Mutations at the interface of an antibody Fv with an acyl carrier protein

The target was an acyl carrier protein from Bacteria candidate phyla: MASIEERVRDLVIEQLGVKPEDVTPEASFIDDLGADSLDTVELVMAFEEAFDLEIPDEDAEKMVTVGDAVKYLESRQTS

The starting heavy chain (HC) and light chain (LC), each numbered sequentially, were: VH: EVKLVESGGGLVKPGGSLKLSCTASGITLSDYGMSWVRQIPEKRLEWVASIETGGSTYYPDSVKGRFTISRDNVRNILYLQMSSLRSEDTALYYCARYRFFKYWGQGTLVTVSS VL: DIVMTQAAFSNPVTLGTSASISCRSTKSLERRRGHSALYWYLQKPGQSPQLLIYQVSKRFSGVPDRFSSSGSGTDFTLRISRVEAEDVGVYYCAQALGSSATFGGGTKLEIK

Here is the predicted structure of the unmutated complex.
């Protein structure tokens, strides 16, 4: 069973086409991983679908790094 | 469950005005960008307005200056104010979540005819 | 400025066989990273459009794996293997490079 962190990493690698070694918790989607604005919208949609939840645009805008996304999704998936 | 329901469509004469409403449940409209998309039966879909969470609005040239998108975040309602209506504005009007149109309403019919 | 072109009808297909639907754009939809801003929607009879495919080849949640899409630049193809009666409807491609969206004219899937 993949952890939320592993699942997020896999989605980021797939959606942005980046090297696994570049996908660190500190990596910024835009500044470090080369995402444009459409890439980030599509990435957020991939997170919504993979984790079966809705992410408000304001929350999506606050997800600057891979670690931000992991933390956000962990907070929304706790049962 | 997210549900979008459009209303306010009807028959209007050319040059007239009409205000469409989209009521939302299961989703807070202030959290997302929203759009209006129209469809003439058996013809293509055409985007006609978007509003972002920050309030910025966008329109194609075909309706710019005639249509205004707005929303009431307290009542959770999206609006499309249409003026100077033409026969080619006859269509089924959907509200939808901008930008990848994940959610769509069922549409409200606007008929512009003399 | 970007025009999306589709044929109005597919070649009629027999249930259980494959169908292909083409889409062309007047400008390349490719982004710097090699991904293209191309989307596919299905409108079944009497229903609102529904998202099928985003980013050229990625299926939206709940879309069967018999739907696939490929292409790059200006030419894209949606492929439906093992067509079922529920697949009847109009298929739209769309581009989303800017603040605007542009839809193709739609291709009606016909079954023999």
């Amino acid at each position: 069973m993949a952890s939320i962190e592993e699942r997020v990493r896999d989605l980021v690698i797939e959606q942005l086409g980046v090297k696994p070694e570049d996908v660190t918790p500190e990596a910024s989607f835009i500044d470090d991983l080369g995402a444009d604005s459409l890439d980030t919208v599509e990435l957020v949609m991939a997170f919504e679908e993979a984790f079966d939840l809705e992410i408000p645009d304001e929350d999506a805008e606050k997800m600057v790094t891979v670690g931000d996304a992991v933390k956000y999704l962990e907070s929304r998936q706790t049962s | 469950e997210v549900k979008l329901v459009e209303s306010g469509g009807g028959l209007v004469k050319p040059g007239g005005s009409l205000k469409l409403s989209c009521t939302a449940s299961g989703i807070t409209l202030s959290d997302y960008g929203m759009s209006w998309v129209r469809q003439i039966p058996e013809k293509r879909l055409e985007w006609v307005a978007s509003i972002e969470t920050g309030g910025s609005t966008y329109y194609p040239d075909s309706v710019k200056g005639r249509f205004t998108i707005s929303r009431d975040n307290v009542r959770n309602i999206l609006y499309l104010q249409m003026s100077s209506l033409r026969s080619e504005d006859t269509a089924l009007y959907y509200c939808a979540r901008y930008r990848f149109f994940k959610y769509w309403g069922q549409g409200t019919l606007v008929t512009v005819s003399s | 400025d970007i025009v999306m072109t589709q044929a109005a009808f597919s070649n009629p297909v027999t249930l259980g066989t494959s169908a292909s639907i083409s889409c062309r754009s007047t400008k390349s939809l490719e982004r710097r990273r090699g991904h293209s801003a191309l989307y596919w929607y299905l409108q079944k009879p009497g229903q609102s459009p529904q998202l099928l495919i985003y980013q050229v080849s990625k299926r939206f949640s709940g879309v069967p794996d018999r739907f696939s899409s490929s292409g790059s630049g200006t030419d894209f193809t949606l492929r439906i293997s093992r067509v079922e009666a529920e697949d009847v409807g109009v298929y739209y491609c769309a581009q989303a490079l800017g603040s605007s969206a542009t839809f193709g004219g739609g291709t009606k899937l016909e079954i023999k």

All structures and binding outcomes described here were computed, not measured.

Step 1. For the HC T53S variant, binding was expected to be stronger than the starting design's. In CDR-H2, Thr53 had only rested against target Asp57, whereas serine kept that contact and added a hydrogen bond. Removing the methyl group probably freed the hydroxyl to face the carboxylate. This variant became the incumbent, the best design so far.

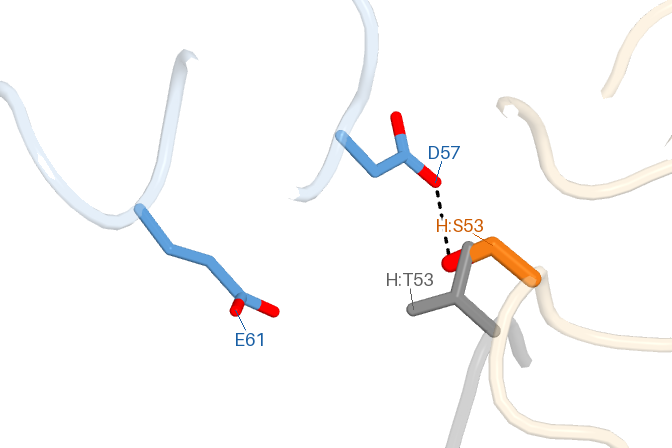
HC T53S beside target Asp57 and Glu61, with the old side chain in gray, the new one in orange and target residues in blue. These views use one predicted model apiece and draw its polar contacts as dashes; only those that persist from model to model count as bonds in the text.

Step 2. The HC D31W/R97D change was predicted to hurt binding severely, and the incumbent stood. In CDR-H1, Asp31 had lain against target Pro56 and formed a backbone hydrogen bond with Asp57, while Arg97 of CDR-H3 had made salt bridges with target Glu48 and Glu54. The variant could not be placed reliably. Charge reversal beside these glutamates was a plausible cause, although the bulky tryptophan may have contributed.

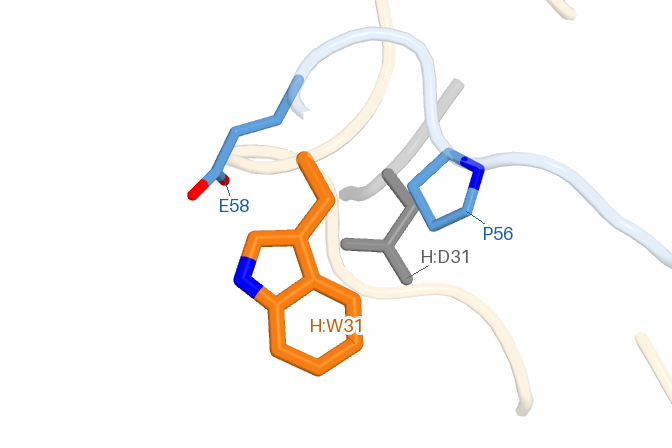
HC D31W near target Pro56 and Glu58.

Step 3. As a result of HC Y32A, predicted affinity fell sharply, and the mutation was rejected. The CDR-H1 tyrosine had covered Ile55 and Pro56 in a target loop, and with alanine no credible complex emerged. A methyl group was presumably too short to reach this surface.

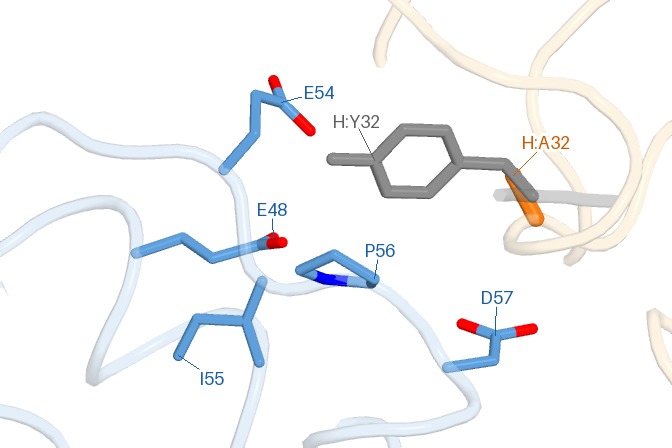
HC Y32A with target Glu48, Glu54, Ile55, Pro56 and Asp57.

Step 4. For the LC Y54R variant, expected binding was on par with the incumbent's, so it was not adopted. Like the framework tyrosine, arginine hydrogen-bonded to target Gln15 and touched Met45; it also reached Ala46 and paired with Glu42 and Glu49. However, LC Arg31 lost its salt bridge to Glu42, and HC Lys102 its bridge to Glu49. The new charge seemed mainly to take over existing partners.

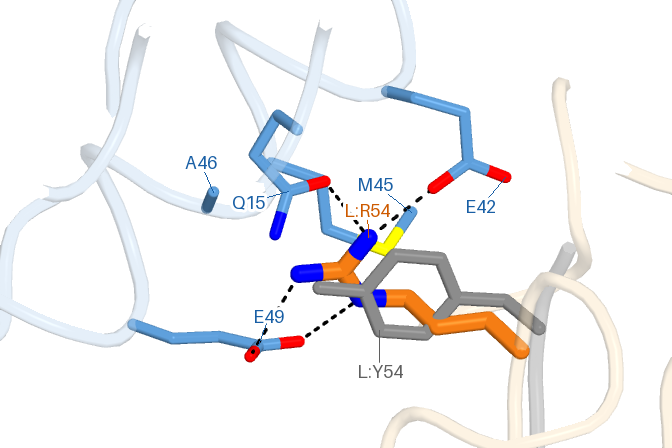
LC Y54R among target Gln15, Glu42, Met45, Ala46 and Glu49.

Step 5. The HC K102A/LC Y39W change greatly weakened modelled binding and was discarded. Lys102 in CDR-H3 had bridged target Glu48, Glu49 and Glu54, and Tyr39 in CDR-L1 had hydrogen-bonded to target Glu42. No dependable binding geometry was found. Alanine removed a charge from an acidic cluster and tryptophan replaced a phenol with a larger ring, so either could have been responsible.

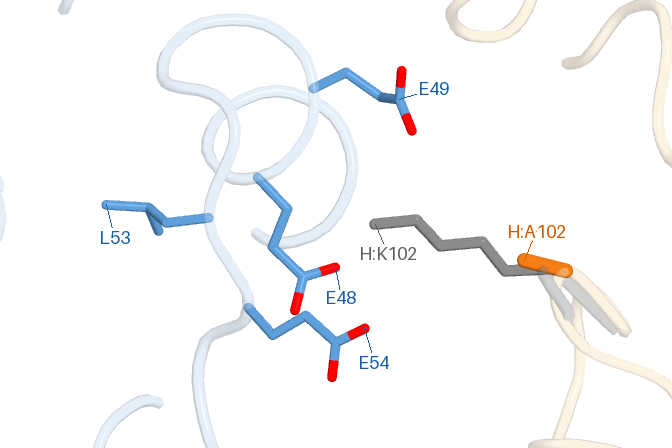
HC K102A near target Glu48, Glu49, Leu53 and Glu54.

Step 6. With LC R31K/S61E, computed affinity dropped steeply, and the incumbent was retained. Arg31 of CDR-L1 had paired with target Asp36, Asp39 and Glu42 while lying against Leu38, and Ser61 of CDR-L2 had touched target Glu49. The variant's position on the target was unresolved. Lysine may have failed to span the carboxylates as a guanidinium group can, and the new glutamate may have repelled Glu49.

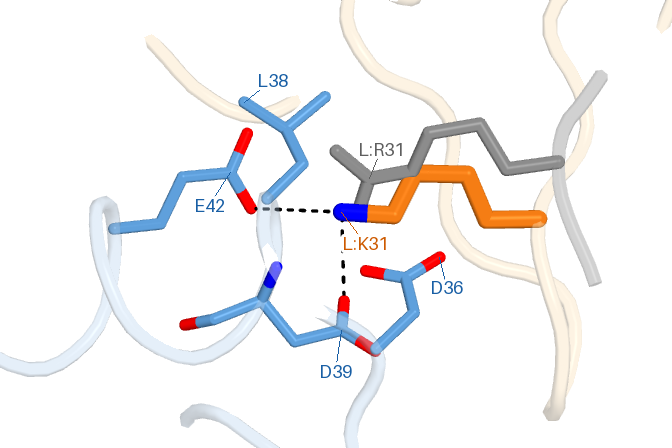
LC R31K facing target Asp36, Leu38, Asp39 and Glu42.

Step 7. The LC A37S/V56G variant was expected to bind far more strongly than the incumbent, and replaced it. In CDR-L1, Ala37 had merely grazed target Leu38, whereas serine hydrogen-bonded to target Glu42. Position 56 in CDR-L2 made no lasting target contact as valine or glycine. Nearby, LC His35 engaged target Gln15 and HC Lys102 reached Met45, while LC Tyr54 and Gln55 lost hydrogen bonds. The gain could have reflected the new hydroxyl, loop adjustment around the glycine, or both.

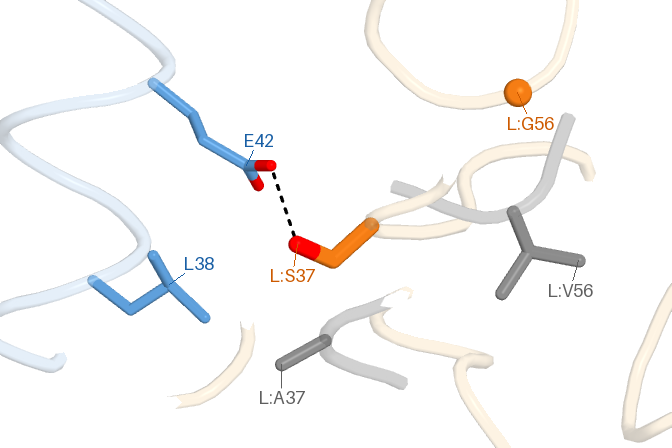
LC A37S/V56G with target Leu38 and Glu42.

Step 8. The HC R97S/LC R32G change was predicted to be highly damaging and was not kept. It removed the arginine that paired with target Glu48 and Glu54, along with a CDR-L1 arginine that touched target Leu16 and paired with Asp39. No convincing complex remained, probably because positive charge was withdrawn from separate acidic patches, though the individual costs were unknown.

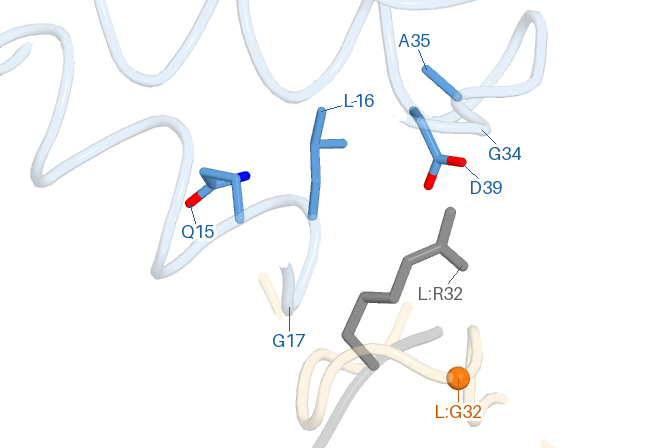
LC R32G, laid onto the earlier design's pose, near target Gln15, Leu16, Gly34 and Asp39.

Step 9. After HC Y32F/LC Y54K, predicted affinity held, and the incumbent stayed. Phenylalanine preserved the packing on target Ile55 and Pro56 and also touched Glu54, suggesting that the tyrosine hydroxyl was dispensable. LC Lys54 kept the contacts with target Met45 and Glu49 and formed a salt bridge with the latter. As in step 4, HC Lys102 lost that same partner.

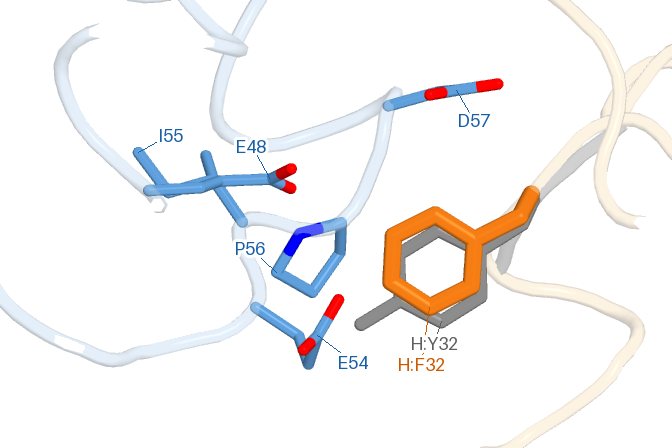
HC Y32F with target Glu54, Ile55 and Pro56.

Step 10. For the HC S53N/LC R31D variant, expected binding was much weaker than the incumbent's, and it was rejected. HC Asn53 still touched target Asp57 but lacked the serine's hydrogen bond. LC Asp31 gave up the salt bridges to target Asp36 and Asp39 and placed a negative charge near Asp39 and Glu42. Repulsion probably contributed, and a new bridge from LC Arg33 to Asp39 did not compensate.

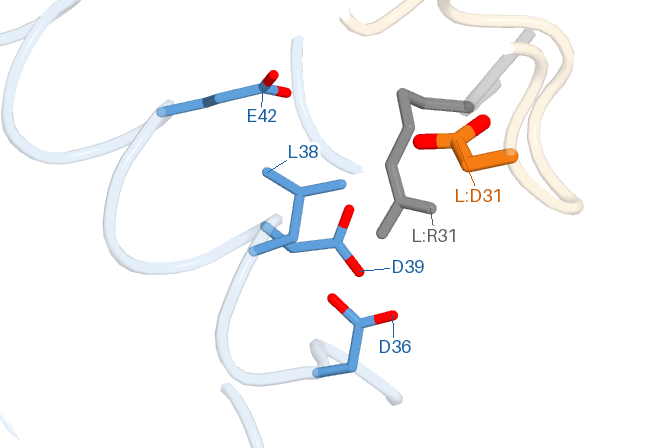
LC R31D facing target Asp36, Leu38, Asp39 and Glu42.

Step 11. The LC Y39F/Y54H change hurt predicted binding badly and was dropped. Without its hydroxyl, residue 39 lost the hydrogen bond to target Glu42 and had no stable contact. His54 stayed on target Met45 and hydrogen-bonded to Glu49, while HC Lys102 lost its contacts with both. The penalty may have combined these losses, since neither mutation was examined alone.

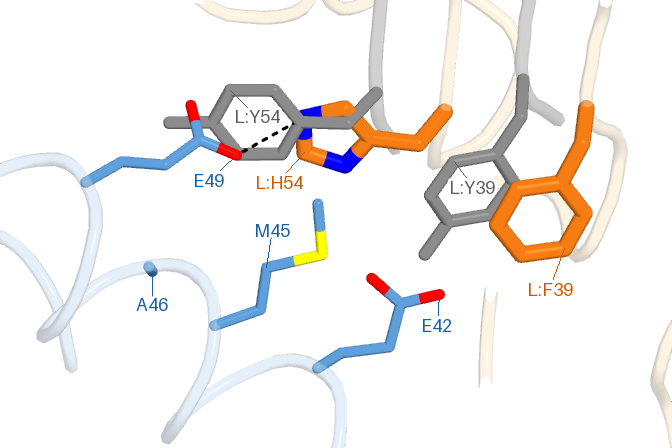
LC Y39F/Y54H with target Glu42, Met45, Ala46 and Glu49.

Step 12. When HC Y32A was applied to the current incumbent, computed affinity again decreased greatly, and it was again rejected. With the ring over target Ile55 and Pro56 gone, no reliable arrangement was obtained. The light-chain mutations of step 7 had evidently not relieved the dependence on this side chain.

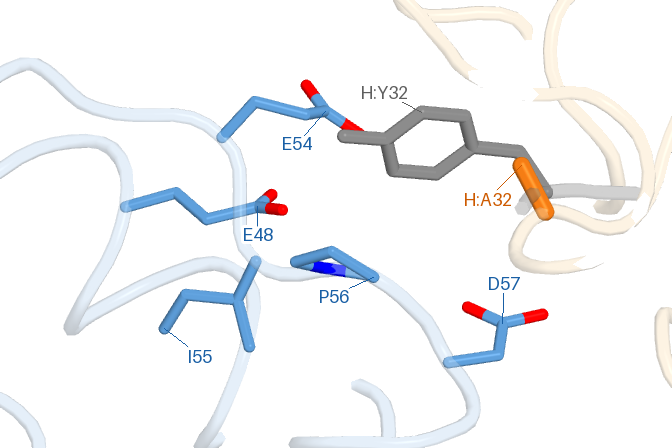
HC Y32A with target Glu48, Glu54, Ile55, Pro56 and Asp57.

Step 13. The HC Y32R/LC S37N variant was expected to bind about as well as the incumbent, which remained in place. HC Arg32 exchanged packing on target Ile55 and Pro56 for a salt bridge with Glu54, so a long cation could apparently substitute for the ring. LC Asn37 lost the hydrogen bond to target Glu42, while LC Gln55 regained one. The serine's bond thus appeared replaceable in this setting.

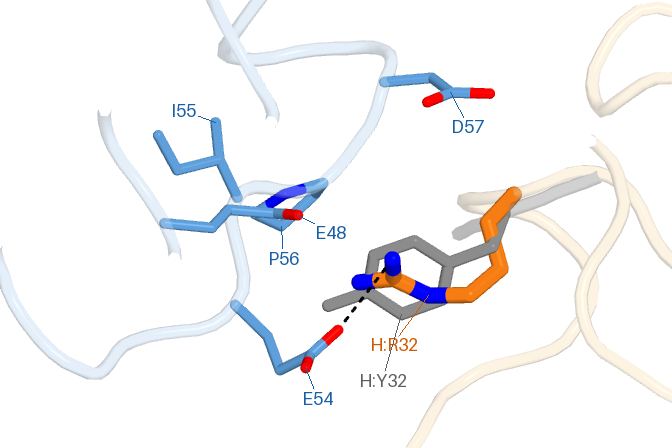
HC Y32R with target Glu48, Glu54, Ile55 and Pro56.

Step 14. The HC Y98G/LC H35R change was predicted to help binding, and the variant became the incumbent. HC residue 98 in CDR-H3 had no persistent target contact before or after. In CDR-L1, Arg35 retained the histidine's packing and backbone hydrogen bond at target Gln15, and turned its hydrogen bond with Glu42 into a salt bridge. LC Ser37 and Tyr39 lost their bonds to Glu42. Charge pairing plausibly outweighed those losses, but an indirect effect of the glycine could not be excluded.

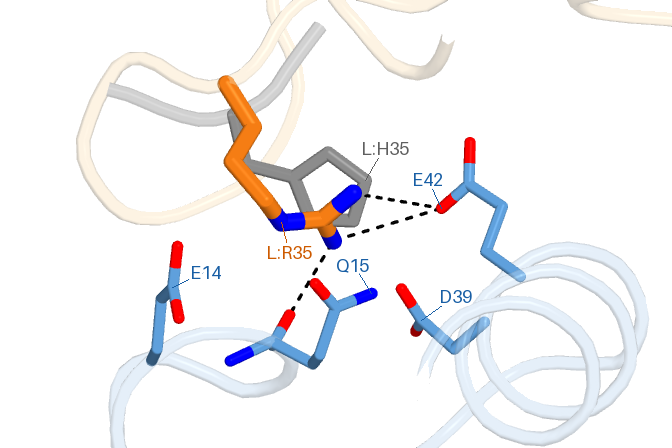
LC H35R among target Glu14, Gln15, Asp39 and Glu42.

Step 15. As a result of HC F100Y, modelled affinity decreased, and phenylalanine was kept. This CDR-H3 ring had lain across Leu38, Val41, Glu42 and Met45 on a target helix. Tyrosine retained only Met45 and hydrogen-bonded to Glu48. The hydroxyl seemed to draw the ring off a largely nonpolar patch, at a cost the new bond did not repay.

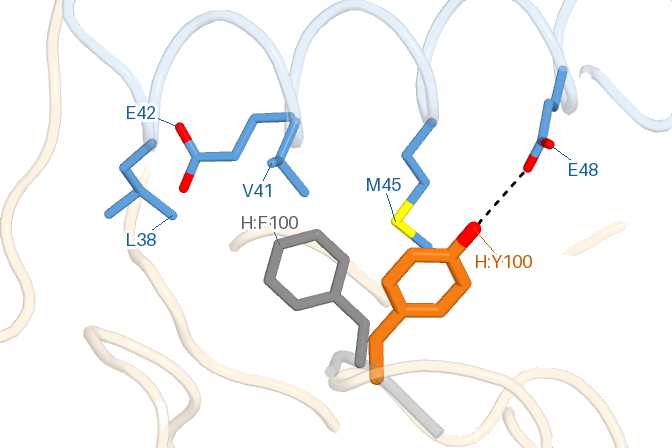
HC F100Y with target Leu38, Val41, Glu42, Met45 and Glu48.

Step 16. For the LC R35N/S37A variant, expected binding was far below the incumbent's, and it was set aside. The short, neutral Asn35 scarcely reached target Gln15 and Glu42, forfeiting the backbone hydrogen bond and salt bridge. Residue 37 only brushed Glu42 as either serine or alanine. The contacts therefore pointed to the loss of arginine, without isolating it.

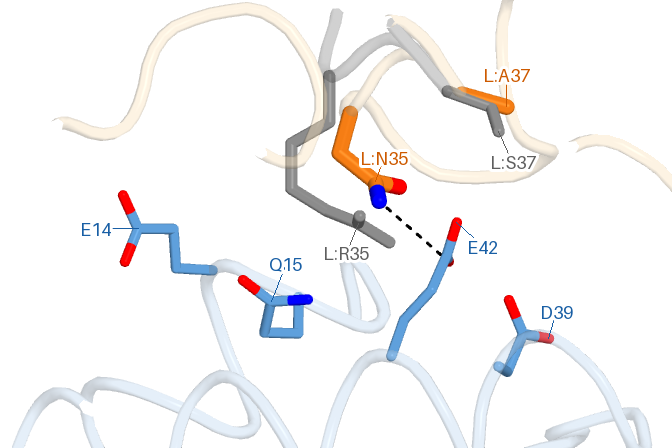
LC R35N/S37A near target Glu14, Gln15, Asp39 and Glu42.

Step 17. The HC Y32I/R97K change severely impaired predicted binding and was not carried forward. Tyr32 had covered target Ile55 and Pro56, and Arg97 had bridged Glu48 and Glu54; the variant yielded no trustworthy complex. Isoleucine offered neither a flat ring nor a charge, and lysine had less reach than arginine. Either shortfall might have been decisive.

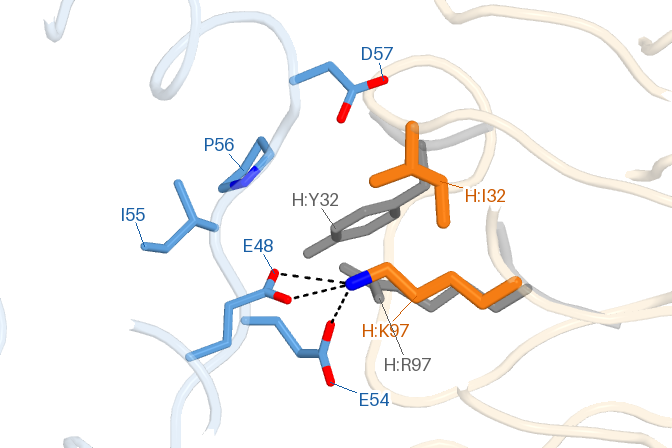
HC Y32I/R97K with target Glu48, Glu54, Ile55, Pro56 and Asp57.

Step 18. With HC D31E/LC Y54R, computed affinity fell markedly, and the incumbent stood. HC Glu31 preserved the contacts with target Pro56 and the Asp57 backbone. LC Arg54 touched target Met45 and Ala46 and paired with Glu49, but HC Lys102 lost Glu49 and LC Arg35 lost its bridge to Glu42. Since Y54R had been neutral in step 4, it may have conflicted with residues introduced later, or the glutamate carried a cost that the contacts did not reveal.

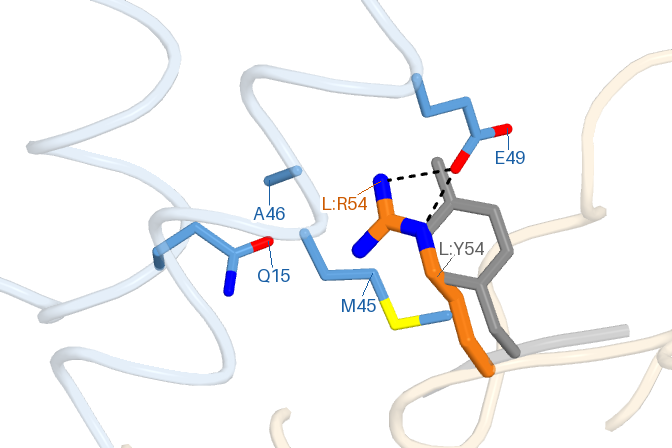
LC Y54R among target Gln15, Met45, Ala46 and Glu49.

The best design overall was that of step 14, carrying HC T53S/Y98G and LC H35R/A37S/V56G. Its modelled interface was well defined, and it was predicted to bind far better than the starting design.

Its sequence was: VH: EVKLVESGGGLVKPGGSLKLSCTASGITLSDYGMSWVRQIPEKRLEWVASIESGGSTYYPDSVKGRFTISRDNVRNILYLQMSSLRSEDTALYYCARGRFFKYWGQGTLVTVSS VL: DIVMTQAAFSNPVTLGTSASISCRSTKSLERRRGRSSLYWYLQKPGQSPQLLIYQGSKRFSGVPDRFSSSGSGTDFTLRISRVEAEDVGVYYCAQALGSSATFGGGTKLEIK

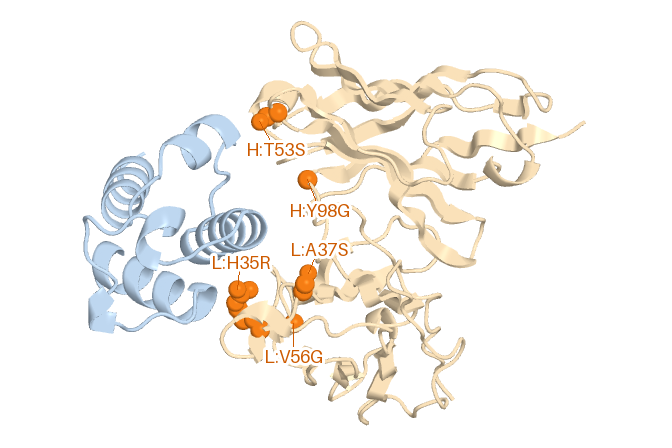
The final complex, with the target in pale blue, the binder in pale orange and the side chains that differ from the start as orange spheres.

The predictions favored a binder that met the target's acidic patches with long, positive side chains. LC Arg31, Arg32 and Arg35 served target Asp36, Asp39 and Glu42, while HC Arg97 and Lys102 served target Glu48, Glu49 and Glu54. Between these patches, the models preferred phenylalanine at HC position 100, over target Leu38, Val41 and Met45. HC position 32 called for an aromatic ring on target Ile55 and Pro56, or an arginine reaching Glu54, and HC position 53 for a small hydroxyl side chain beside target Asp57. LC Ser37, LC Gly56 and HC Gly98 accompanied predicted gains, though their separate contributions remained unknown.

The predictions disfavored alanine at HC position 32 and a hydroxyl on the HC Phe100 ring. Variants that put acids near the target's carboxylates or shortened the interface cations, even from arginine to lysine, also fared poorly, although each carried a second mutation. Extra positive charge at LC position 54 brought no predicted benefit, apparently because it competed for glutamates that already had partners.